# Designing an antibody Fv against ribosomal protein bL21

The target is bacterial large ribosomal subunit protein bL21.

Target sequence (residues named without a prefix): MFAIIETGGKQYKVQEGDVIYIEKLDQTAGENVTFDRVLAVSKGDGLVTGAPVVSGATVSGKVEKQGRGQKIIVYKYKAKKNYRRKQGHRQPYTKVTIEKIQA

Starting Fv (heavy chain H: and light chain L:, each numbered sequentially): VH: QVQLVQSGAEVKKPGASVKVSCKASGYTFTDYYMHWVRQAPGQGLEWIGYIYPKNGYTYYNQKFKNRVTMTRDTSTSTAYMELSRLRSEDTAVYYCARDGDDGELPPDVLDIWGQGTTLTVSS VL: DIQMTQSPSSLSASVGDRVTITCKASQSTVTNFPNYLNWYQQKPGKAPKLLIYAADNLQSGVPSRFSGSGSGTDFTLTISPVQAEDFATYYCQQEVGPPYTFGAGTKLELK

All structures and binding outcomes here are computed predictions rather than measurements.

## CDR-H3 and the light-chain loops

Q: H:L105->E + L:V30->Y: keep or toss, as far as predicted binding goes?

A: Toss; predicted binding worsens. In the parent sequence, meaning the best design so far, the H:L105 backbone hydrogen-bonds to target R90, while L:V30 has no lasting contact. The variant cannot be placed reliably on the target, so the cause is unclear.

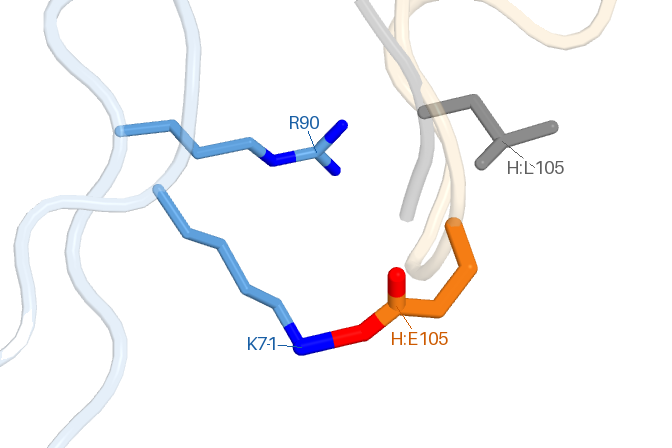
H:L105->E near target K71 and R90, with the old side chain gray, the new one orange and target residues blue. Dashes in these pictures mark polar contacts in a single prediction; some don't hold up in repeat predictions, and the text doesn't count them.

Q: Is the L:Y36->W variant predicted to bind more weakly than the parent sequence, or more strongly?

A: Probably neither; the predictions are roughly equal. The CDR-L1 tyrosine rests against target Y21, but the variant's pose is too uncertain to show whether the larger ring does likewise. Tyrosine stays.

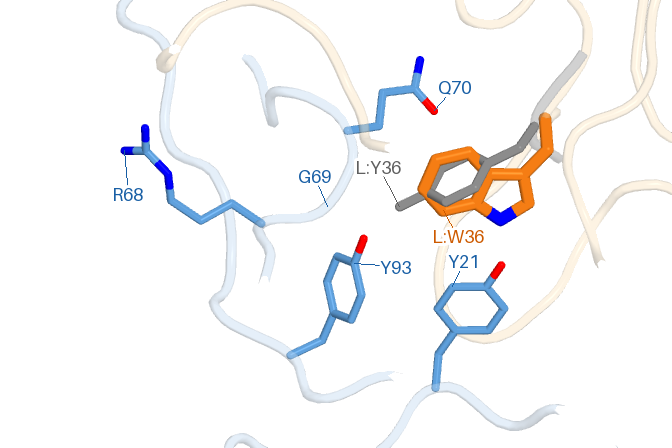
L:Y36->W near target Y21, Q70 and Y93.

Q: What would you expect L:P98->L to do to binding strength, if anything?

A: Probably strengthen it, and the substitution is carried forward. The CDR-L3 proline only grazes target V19, whereas leucine packs against V19 and E64. Its longer nonpolar side chain may bury enough surface to outweigh the contacts lost elsewhere: H:Y59 with E64, H:L105 with R90 and L:V96 with Y21.

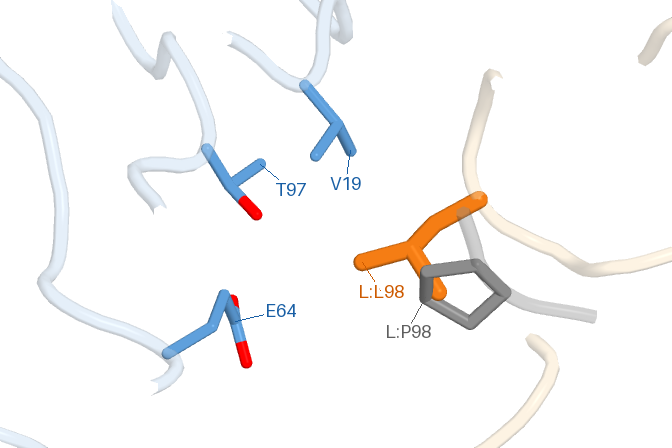
L:P98->L near target V19, E64 and T97.

## Around target A29, Y21 and Y93

Q: True or false: H:N55->Y is predicted to make the Fv a weaker binder.

A: True; predicted binding is far weaker, so asparagine stays. This CDR-H2 residue hydrogen-bonds to the backbone of target A29. A bulky ring may not fit so close to the target's loop, though the variant has no dependable pose to confirm that.

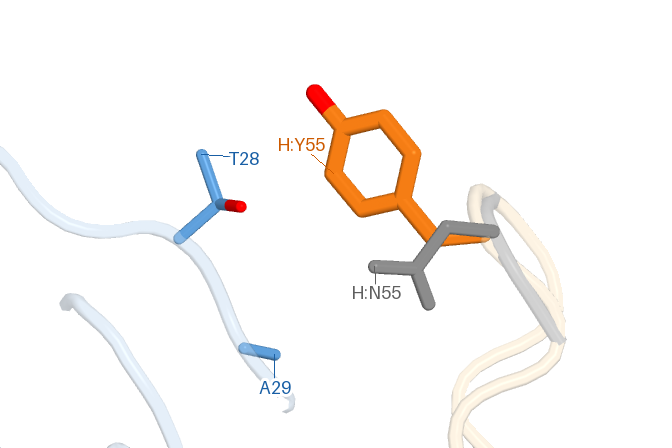
H:N55->Y, overlaid on the parent's pose, near target T28 and A29.

Q: H:D111->L + L:F33->Y: keep or toss?

A: Keep; computed binding improves, and both join the parent sequence. In CDR-L1, L:Y33 preserves the ring's packing against target Y21 and Y93 and also reaches G69. Elsewhere, H:P107 gains a backbone hydrogen bond to K65, while L:N57 loses its bond to Q70. Neither H:D111 nor H:L111 steadily touches the target, but an indirect effect on CDR-H3 is possible, so the credit belongs to the pair.

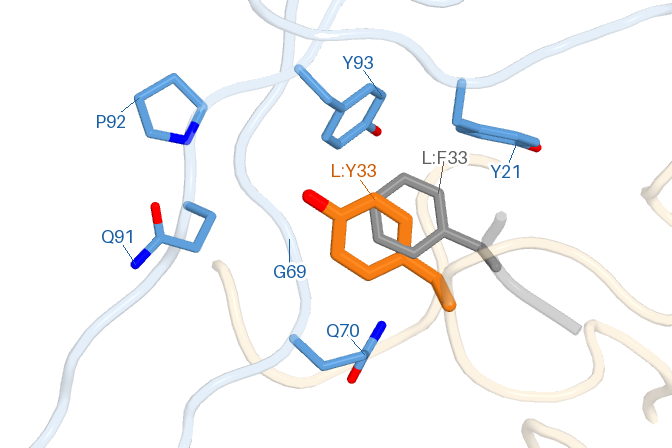
L:F33->Y near target Y21, G69 and Y93.

Q: Would H:P107->S + L:Y36->F make modelled binding weaker or stronger?

A: Much stronger, by prediction, and both are adopted. H:S107 keeps the backbone bond to target K65, trades proline's packing on K65 and Y93 for G67, and hydrogen-bonds to the R68 backbone through both backbone and side chain. Serine offers an amide hydrogen and a hydroxyl that proline lacks, which plausibly suits this target strand.

L:F36 still meets Y21 and adds Y93. CDR-H3 also gains contacts with G69, K71 and R90, while L:N32 lets go of Y21. The trial does not separate the two substitutions' contributions.

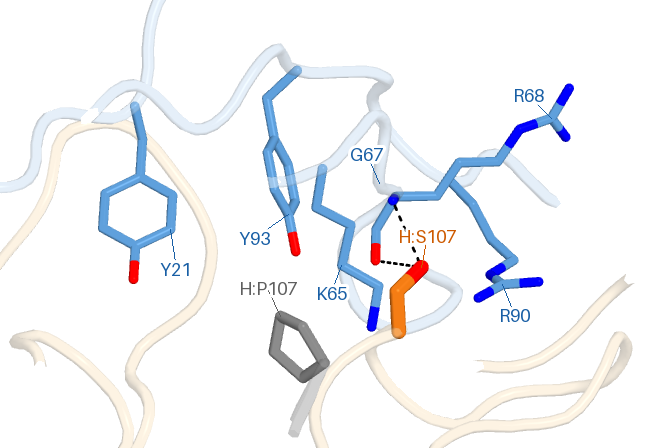
H:P107->S near target K65, G67, R68 and Y93.

## The heavy chain facing target A29, E64 and K65

Q: What effect, if any, would you expect from H:Y57->D?

A: Much weaker predicted binding, so it is rejected. The CDR-H2 tyrosine lies across target A29, G30, K62 and E64 and hydrogen-bonds to E64. No trustworthy pose emerges for the variant, but aspartate would remove the broad ring and could put a negative charge beside E64.

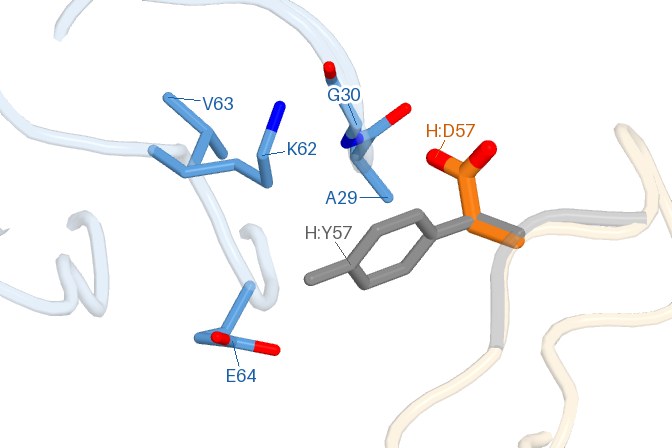
H:Y57->D, overlaid on the parent's pose, near target A29, G30, K62 and E64.

Q: True or false: H:D99->T weakens computed binding.

A: True, as modelled, and the parent sequence stands. The CDR-H3 aspartate forms a salt bridge with target K65, whereas neutral threonine finds no stable partner. The loop's backbone bonds with K71 and R68 also disappear, suggesting that the charge pair helps seat it.

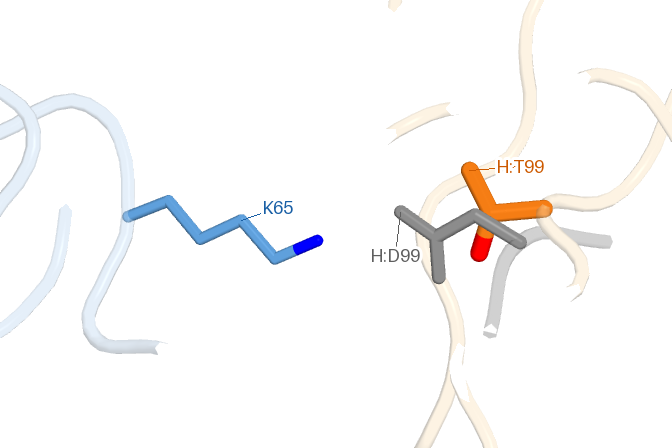
H:D99->T near target K65.

Q: H:Y52->S: keep or toss, going by predicted binding?

A: Toss; binding is expected to worsen. The CDR-H2 ring leans on target A29, and serine seems too short to reach it. H:D108 also stops packing against K65, and a new contact between L:N32 and Y12 apparently fails to compensate.

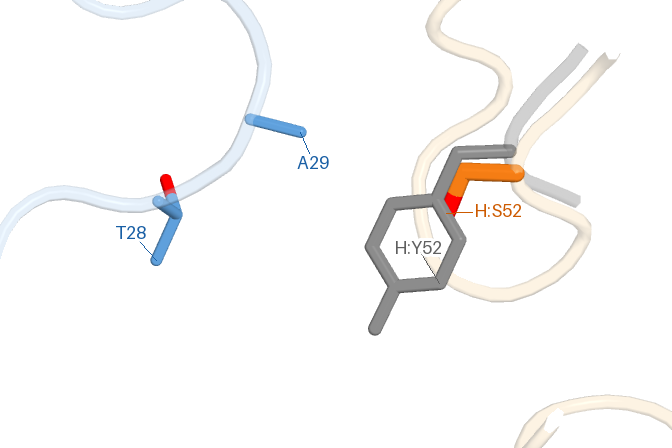
H:Y52->S near target T28 and A29.

Q: Is the H:Y59->R + H:D102->W variant predicted to bind more weakly than the parent sequence, or more strongly?

A: More weakly, as modelled, so neither substitution is kept. H:R59 turns a marginal contact with target E64 into a salt bridge, and H:W102 exchanges a backbone bond to R90 for packing along Q66, G67 and R68. However, H:E104 loses its packing and backbone bond with K71, and H:S107 its backbone pairing with R68. Disturbing CDR-H3 may cost more than the new contacts return.

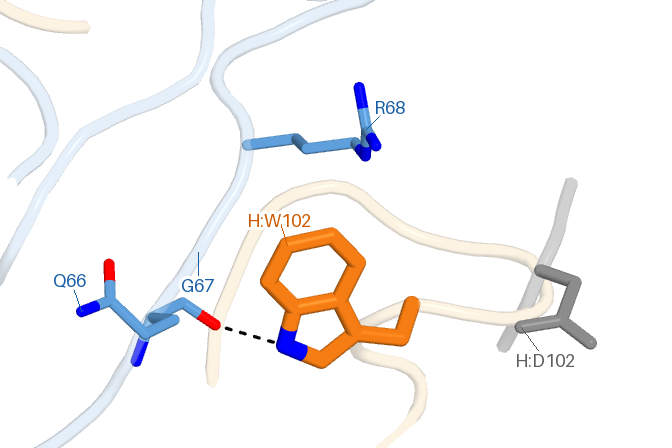
H:D102->W, with the parent overlaid on the variant's pose, near target Q66, G67 and R68.

## The light- and heavy-chain sides of the interface

Q: What would you expect L:P34->G to do to binding?

A: Probably strengthen it, and glycine enters the parent sequence. Proline packs against target G69, while glycine merely brushes Q70. The new contacts appear next door, where L:Y33 packs against E23 and hydrogen-bonds to the backbones of E23 and Q70, although L:F36 leaves Y93. Glycine's flexibility may let CDR-L1 settle closer.

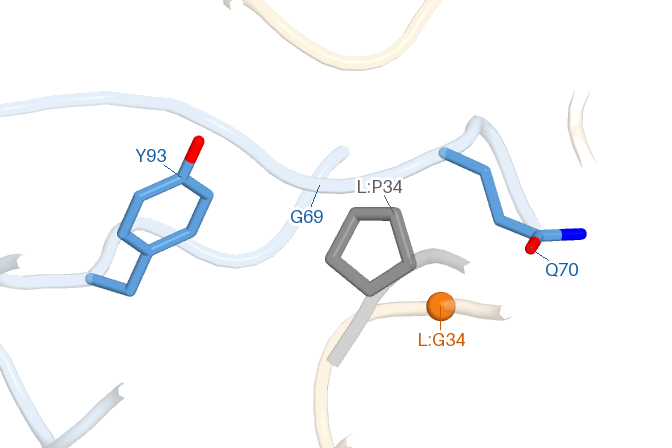
L:P34->G near target G69, Q70 and Y93.

Q: True or false: H:Y33->Q + H:Y57->L is expected to make a weaker binder.

A: True, by prediction, and both are dropped. In CDR-H1, glutamine reproduces tyrosine's bond to the target E64 backbone and its packing on K65. H:L57 still covers A29, G30 and K62 but neither touches nor hydrogen-bonds to E64, and L:L98 slips off K95. Losing the E64 contact is a plausible cause, though neither substitution is tested alone.

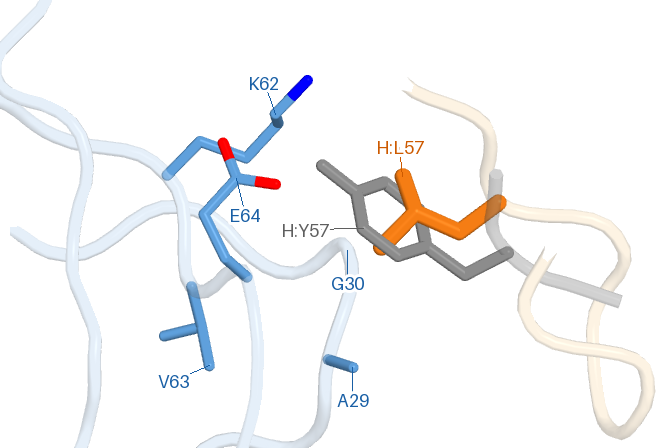
H:Y57->L near target A29, G30, K62 and E64.

Q: H:Y57->I + H:D108->Y: keep or toss?

A: Toss; computed binding falls sharply. Of the tyrosine's target partners, H:I57 retains only K62. In CDR-H3, H:Y108 gives up aspartate's salt bridges to K65 and K95 and just skims K65 and Y93. The bonds from H:Y33 and H:Y50 to E64 go too, as does the salt bridge from H:E104 to K71. Together, the substitutions seem to unravel the polar network.

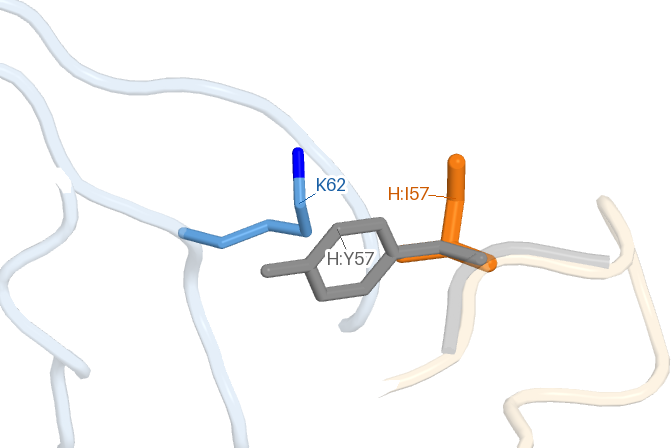
H:Y57->I, with the parent overlaid on the variant's pose, near target K62.

Q: Would H:G103->D + L:Y33->F leave modelled binding weaker or stronger?

A: Probably neither; predicted binding is about equal, and the parent sequence is unchanged. H:D103 makes a backbone bond to target R90, which glycine hardly reaches. L:F33 loses the hydrogen bonds to E23 but keeps the ring's packing and the backbone bond with Q70, and adds P92. Either the hydroxyl matters little or the changes offset each other.

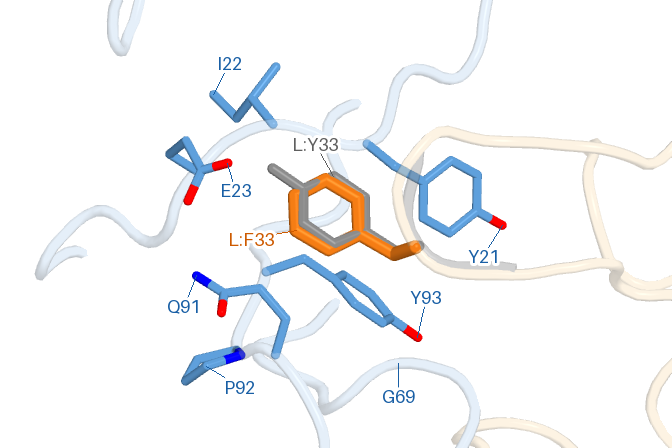
L:Y33->F near target Y21, E23, P92 and Y93.

Q: What would you expect of binding after H:N55->V + L:L98->W?

A: It is predicted to weaken, so neither is retained. Valine's side chain cannot make asparagine's hydrogen bond to the target A29 backbone. L:W98 maintains leucine's packing on V19, E64 and K95 and adds a bond to T97, but H:S107 loses its G67 packing and R68 backbone pairing, and L:V96 its bond to Y21. The result fits the earlier sign that H:N55 matters, though tryptophan's bulk could contribute.

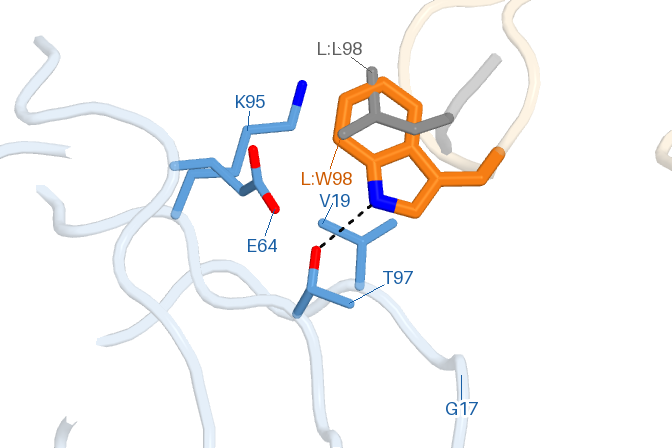
L:L98->W near target V19, E64, K95 and T97.

## The whole interface

The best design carries H:P107->S + H:D111->L + L:F33->Y + L:P34->G + L:Y36->F + L:P98->L. It is predicted to bind far better than the starting Fv, with a confidently modelled interface.

Final sequence: VH: QVQLVQSGAEVKKPGASVKVSCKASGYTFTDYYMHWVRQAPGQGLEWIGYIYPKNGYTYYNQKFKNRVTMTRDTSTSTAYMELSRLRSEDTAVYYCARDGDDGELPSDVLLIWGQGTTLTVSS VL: DIQMTQSPSSLSASVGDRVTITCKASQSTVTNYGNFLNWYQQKPGKAPKLLIYAADNLQSGVPSRFSGSGSGTDFTLTISPVQAEDFATYYCQQEVGLPYTFGAGTKLELK

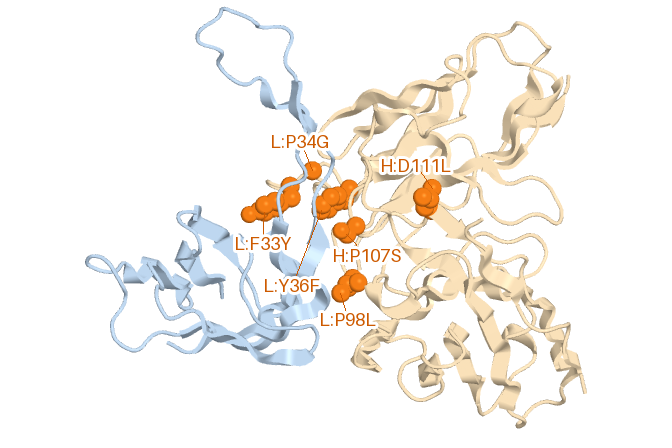
The final complex, with the target pale blue, the binder pale orange and side chains that differ from the start as orange spheres.

The predictions favor acidic side chains facing the target's lysines: H:D99 at K65, H:D108 at K65 and K95, and the untested H:E104 at K71. Around target A29 and E64, they favor tyrosines at H:52 and H:57 and a compact hydrogen-bonding asparagine at H:55, with H:Y33 and H:Y50 also bonding to E64.

They also favor leucine at L:98 against V19, and an aromatic ring at L:33 against Y21 and Y93, followed by a flexible glycine. Serine at H:107, bonding to the R68 backbone, is favored together with phenylalanine at L:36.

They argue against removing the salt bridges to K65, shrinking H:Y52 or H:Y57, giving up the hydrogen bond of H:N55, or adding bulky contacts in combinations that loosen CDR-H3 from the target's backbone.